Scientist: The target is an Abi family protein from Prevotellaceae.

Target sequence: MDYDKQPINVDEQVALLQNRGLVIEDIATAKLQLRNISYFRIASYLRYMEEDRQFHHYKLGSTFEQAIDLYLFDKELRQLIFKAIQDIEISLRTKMIQIFSMEHGAFWFTNLSHSFLSCNS

Starting minibinder: SLEDVLELAAEILRIVFGFDDDSLEDFREAFHALERKYFPPRDKNEDEAIEQIFEDQLEAMIKALGPVLDPEKAEKLRRLVERRRFRRQ

Predicted starting complex, target first:
């Protein structure tokens, strides 16, 4: 795809995923999630469900809702691990925050992340 | 398997961070509660994906911890990784 072409819109993203074999049980919700989370970020979790990495076809029975659940699970897993080790040295805690921020952007520090950091005080 | 990755996480928490058995069990229970929250009944093709996500998080943590751990803890972490590699071949 040429760089001077516009990014595909949410309707086109849904069609692309369905053509690759993904089941989308609630299209209206999926479109909102694609807008709010981004296709790029959700696509990172869709790769875990690919049968063939070369052609990006999904394993039989894979759903868009599963990718969202993987995304949310991953976010909360990082928070669980961070909470479990919050007694570590300041330098180590700072390094862990940097890594989690780089992997998923600065916005993984949502209200839940603020709660974890507040508990350290 | 997912249980193997969970036990690797538990070993890291015990050896590197000093977790006792009660704290490790609390962590396992919290992990299973999280798993049930997003993946109640497993009619989805997700088992490999969940395992790989958890493993990726542990690898990122191990890579980050190496440079900042004191030498004794860094050596314990290195031995843990080597022992797991031998079991997996």
């Amino acid at each position: 795809m040429d760089y001077d072409k516009q990014p595909i819109n949410v309707d086109e993203q849904v069609a692309l995923l369905q053509n690759r074999g993904l089941v989308i049980e609630d299209i209206a919700t999926a479109k909102l999630q694609l807008r709010n989370i981004s296709y790029f970020r959700i696509a990172s979790y869709l790769r875990y469900m690919e049968e063939d990495r070369q052609f990006h076809h999904y394993k039989l029975g894979s759903t868009f809702e599963q990718a969202i659940d993987l995304y949310l699970f991953d976010k909360e897993l990082r928070q669980l691990i961070f909470k479990a080790i919050q007694d570590i040295e300041i330098s180590l805690r700072t390094k862990m925050i940097q890594i989690f921020s780089m992997e998923h952007g600065a916005f993984w520090f949502t209200n839940l992340s603020h709660s974890f950091l507040s508990c350290n005080s | 398997s997912l249980e193997d990755v969970l036990e690797l996480a538990a070993e890291i928490l015990r050896i590197v961070f000093g977790f006792d058995d009660d704290s490790l069990e609390d962590f396992r229970e919290a992990f299973h509660a999280l798993e049930r929250k997003y993946f109640p009944p497993r009619d989805k093709n997700e088992d490999e994906a969940i395992e790989q996500i958890f493993e990726d998080q542990l690898e990122a943590m191990i890579k980050a911890l190496g440079p900042v751990l004191d030498p004794e803890k860094a050596e314990k972490l290195r031995r843990l990784v080597e022992r797991r590699r031998f079991r997996r071949q």

Colleague: All structures and binding changes here are computed, and none is confirmed by measurement.

Scientist: What does F19W/A60F do to the binder in the first trial?

Colleague: The modelled interaction is essentially unchanged. The loop tryptophan rests on target A84, as phenylalanine did. In helix 3, A60 only grazed target I99, while F60 reaches F100 and E103. The added bulk brings no net gain, so the starting sequence remains the working design.

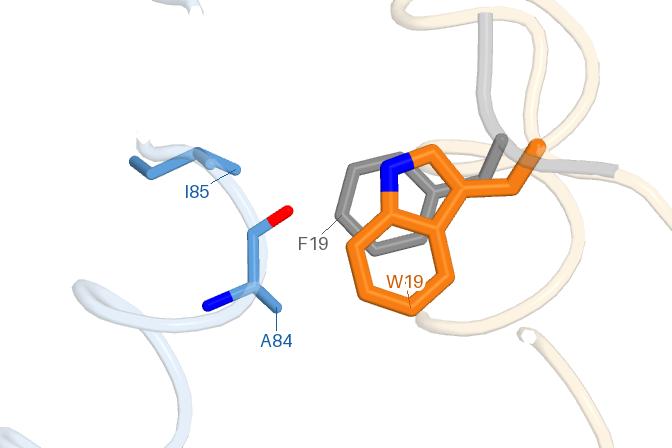
F19W beside target A84 and I85, with the old side chain gray, the new orange and target residues blue. In every panel, a dashed line is a polar contact in that particular model; the text goes by what most predictions agree on, which may be fewer bonds.

Scientist: And L13I/A49P?

Colleague: The modelled interface deteriorates. Position 13, in helix 1, loses a faint touch on target I85. Proline at 49 keeps target L70 but loses Y48, and binder E46 leaves target Q66. Proline lacks a backbone amide hydrogen and may distort helix 3.

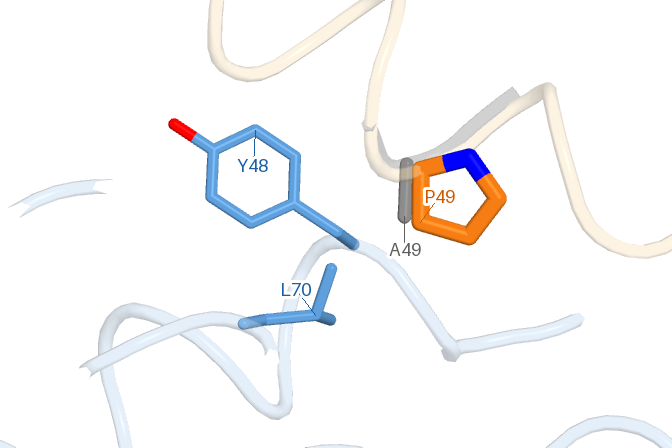
A49P with target Y48 and L70.

Scientist: What about Y38F/A60S?

Colleague: It is strongly disfavored by the calculation. Without its hydroxyl, position 38 in helix 2 still meets target L72, F73 and E76, but loses the hydrogen bond to E76 and contact with D69. S60 makes no lasting contact, and binder Q57 loses its hydrogen bond to target D74. The hydroxyl is a plausible cause, though not isolated.

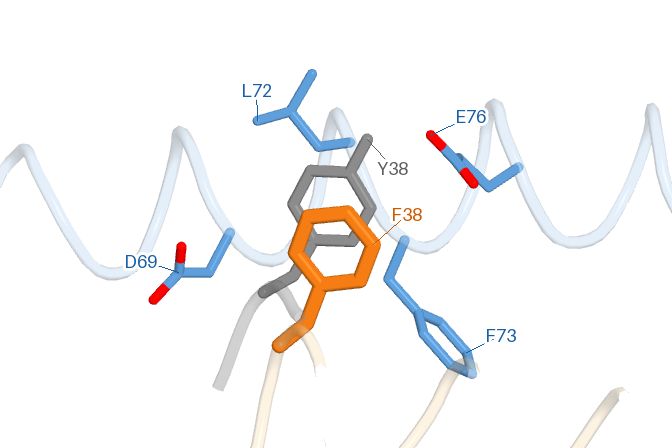
Y38F with target D69, L72, F73 and E76.

Scientist: How does F27Y/A30V fare?

Colleague: The modelled interaction gets much weaker. Both helix 2 residues lay against target L80, with F27 also on A84. Now the binder cannot be placed reliably, so the new contacts are unknown. A hydroxyl or a branched side chain may fit this nonpolar patch poorly.

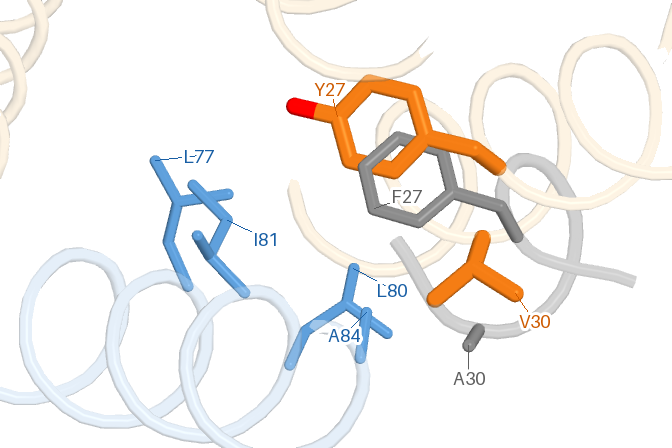
F27Y/A30V with target L77, L80, I81 and A84.

Scientist: What happens with I53V/Q57R in helix 3?

Colleague: The modelled interface improves, and this becomes the working design. Valine gives up target Y45 and gains F73, keeping Y48, L70 and D74. Arginine replaces glutamine's hydrogen bond to target D74 with a salt bridge and adds contact with L77. That charge pairing may outweigh repulsion from nearby target R78, though the two mutations share the credit.

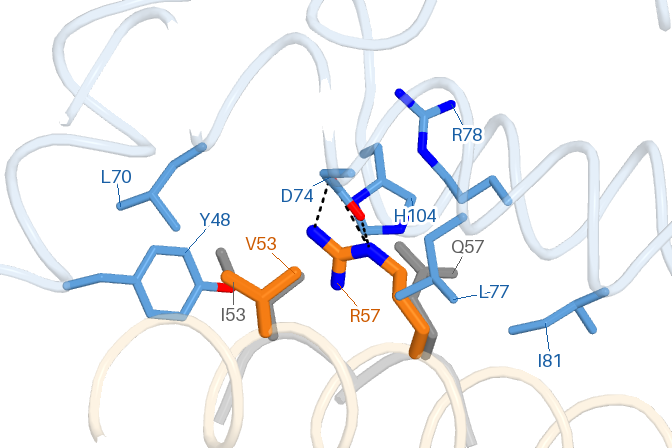
I53V/Q57R with target Y48, L70, D74, L77 and R78.

Scientist: And L34I/A49L on top of that?

Colleague: This version is predicted to bind more tightly, and both mutations carry forward. In helix 2, I34 keeps target F73 and E76 while trading L77 for L80. Alanine at 49 touched only target L70 in the previous working design, whereas leucine also reaches Y48 and M49. Covering more nonpolar surface probably helps, despite contacts lost elsewhere.

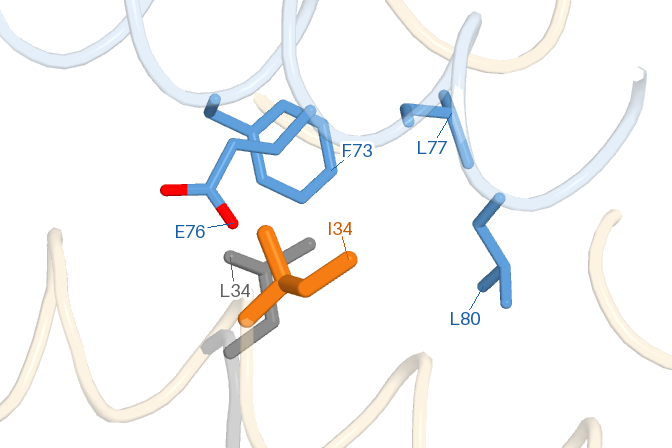
L34I with target F73, E76, L77 and L80.

Scientist: What comes of Y38K/K44E/R57N/M61Y?

Colleague: The modelled interface deteriorates sharply, leaving no trustworthy placement. The mutations remove the ring at 38, the charge that paired with target D74, and the methionine against target I81. K44 had no regular contact. Any of these changes could contribute.

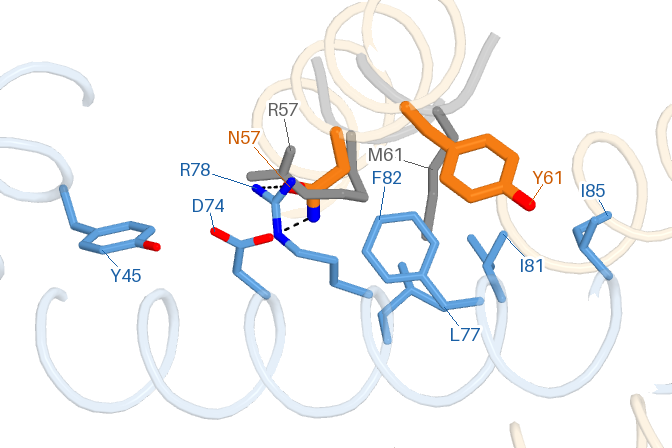
R57N/M61Y with target D74, L77, R78 and I81.

Scientist: And Y38L/L49I/F54V/D70S?

Colleague: The prediction is much weaker binding. L38 keeps target L72 and F73 but loses E76, hydrogen bond included, and I49 no longer reaches target M49. V54 retains target L77 and adds F73, while S70 removes a negative charge near target E89. The losses apparently outweigh those gains.

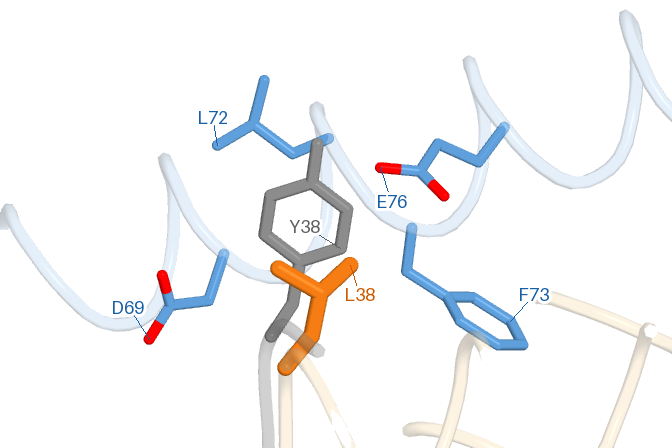
Y38L with target D69, L72, F73 and E76.

Scientist: How about A30V/M61K?

Colleague: The calculation strongly disfavors it, and the binder's position becomes uncertain. A30 sat against target L80 and M61 against I81. Lysine brings charge to a nonpolar contact, while valine's branching near the backbone suits helices poorly. Both A30V trials do badly, but neither isolates it.

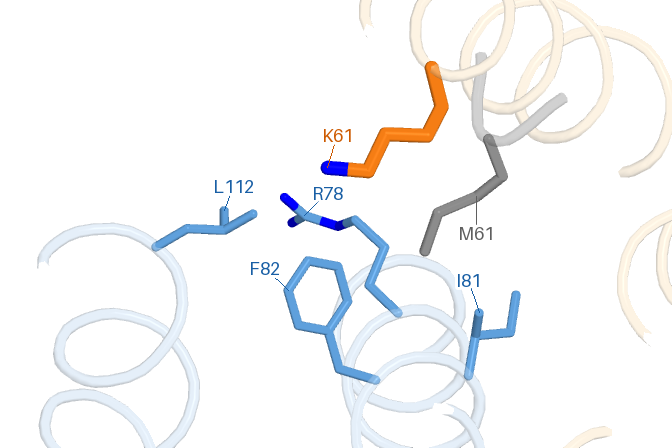
M61K with target R78, I81, F82 and L112.

Scientist: What does D56E/R83E change?

Colleague: Predicted binding stays about level, so neither is kept. Glutamate at 56 lies against target Y48 and hydrogen-bonds to it, just as aspartate did, suggesting either acid serves. Position 83, in helix 4, stays off the target.

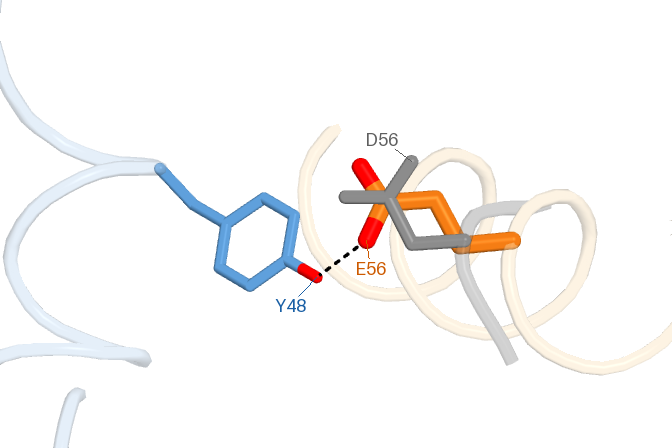
D56E with target Y48.

Scientist: What about D26E/E35A/A60G/G66L?

Colleague: The modelled interaction gets stronger, making this the working design. Positions 26, 60 and 66 have no persistent target contact before or after, and 35 only brushes target F73. Elsewhere, binder F17 gains target I88 and R57 gains packing against D74, while F27 and M61 lose I81. These contacts don't clearly explain the improvement.

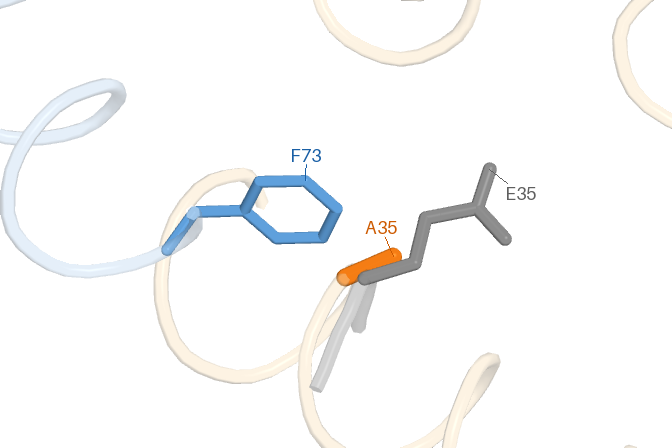
E35A with target F73.

Scientist: Then F17I/V53F/K63E/L65I?

Colleague: It is predicted to bind more weakly. I17 preserves contact with target I85 and I88, position 63 remains away from the target, and I65 picks up M96. F53 adds target Y45, but binder L49 loses target M49, R57 loses packing against D74, and E46 loses its hydrogen bond to Q66. The larger ring may displace its neighbors.

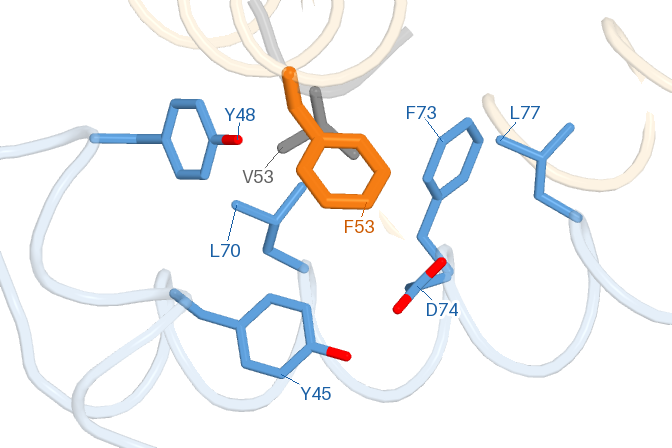
V53F with target Y45, Y48, L70, F73, D74 and L77.

Scientist: And A30S/A64V?

Colleague: The modelled interface holds steady, and the working design stays. Serine meets target L80 as alanine did, so a small polar group seems tolerable. Position 64 goes from no regular contact to skimming target L112.

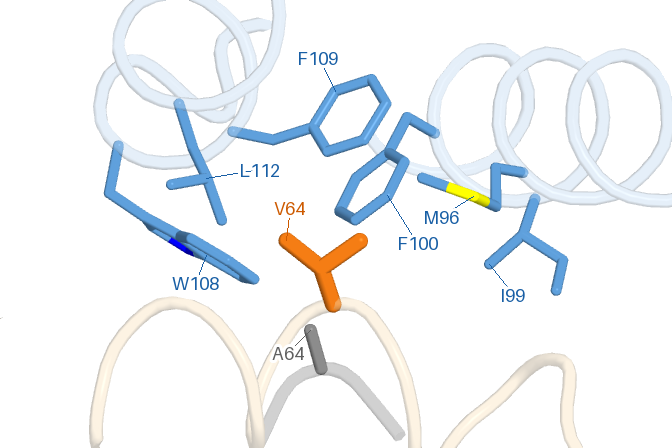
A64V with target M96, I99, F100 and L112.

Scientist: How does L49S/D56N/M61W/V68M turn out?

Colleague: The modelled interaction weakens greatly. S49 keeps only target L70, losing Y48 and M49, and N56 loses the hydrogen bond to Y48. W61 shifts from target I85 to I81 and M96, while M68 newly reaches L92 and K95. Those additions apparently cannot make up for the looser hold on target Y48.

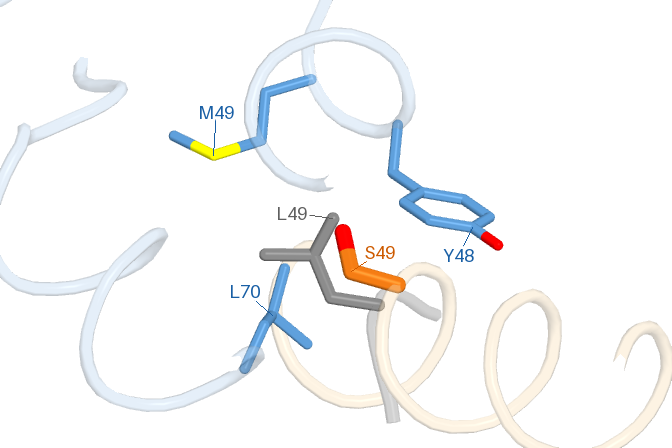
L49S with target Y48, M49 and L70.

Scientist: What about S23K/R84Y?

Colleague: The calculation shows no real preference, so these are not retained. Neither position, in helices 2 and 4 respectively, engages the target with either side chain.

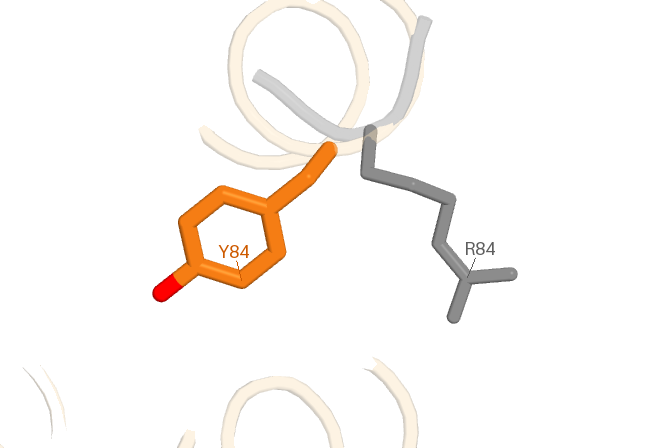
R84Y, with no target residue close enough to draw.

Scientist: And I50V/V53F?

Colleague: It is disfavored by the calculation. V50 still touches target F73, and F53 again adds Y45. Binder R57, a helical turn away, loses packing against target D74 and R78. Both V53F trials disturb that arginine, which suggests crowding, although other mutations accompany each.

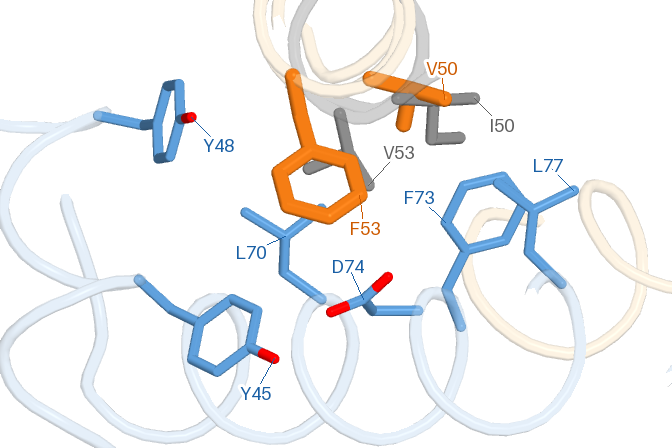
I50V/V53F with target Y45, Y48, L70, F73 and D74.

Scientist: What does F19W/A30K/A35E/Y38L do?

Colleague: The modelled interface deteriorates. W19 keeps target A84, K30 keeps L80, and E35 loses the light touch on F73. L38 again gives up target E76 and its hydrogen bond, a likely contributor. Lysine remains in place at 30, so size alone probably doesn't explain the A30V trials.

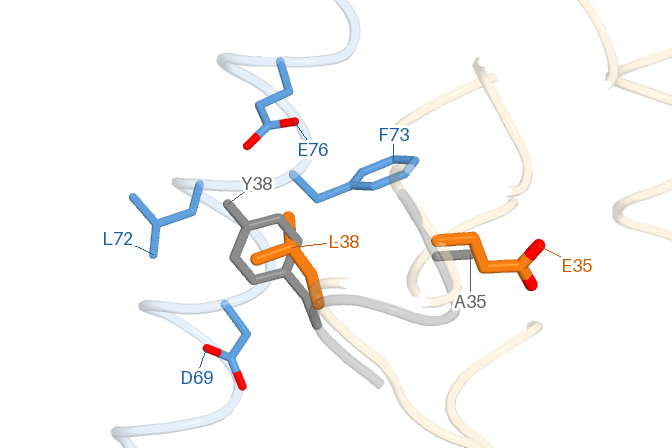
A35E/Y38L with target D69, L72, F73 and E76.

Scientist: Which design comes out best overall?

Colleague: The one combining I53V/Q57R, L34I/A49L and D26E/E35A/A60G/G66L. It is predicted to bind much more tightly than the start, with a confidently modelled interface.

Final sequence: SLEDVLELAAEILRIVFGFDDDSLEEFREAFHAIARKYFPPRDKNEDELIEQVFEDRLEGMIKALLPVLDPEKAEKLRRLVERRRFRRQ

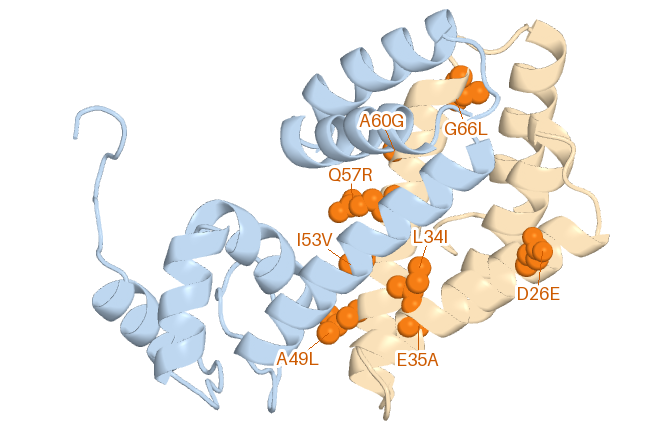
The final complex, with the target pale blue, the binder pale orange and side chains that differ from the start as orange spheres.

Scientist: So what does this target want from a binder?

Colleague: The predictions favor nonpolar coverage of its helical face. Binder F31, I34, F39, I50, V53 and F54 gather around target F73 and L77, and L49 spans Y48, M49 and L70. Binder F27 and a small residue at 30 cover target L80, while F17, F19 and M61 meet A84, I85 and I88.

They also favor matched polar partners: binder Y38 and K37 for target E76, R57 for D74, an acid at 56 for Y48, and E46 for Q66.

Designs fare worse in the calculation when they replace Y38 or M61, or carry valine at 30, phenylalanine at 53, or proline, serine or isoleucine at 49. Each of those comes with other mutations, so they are patterns to avoid rather than isolated causes.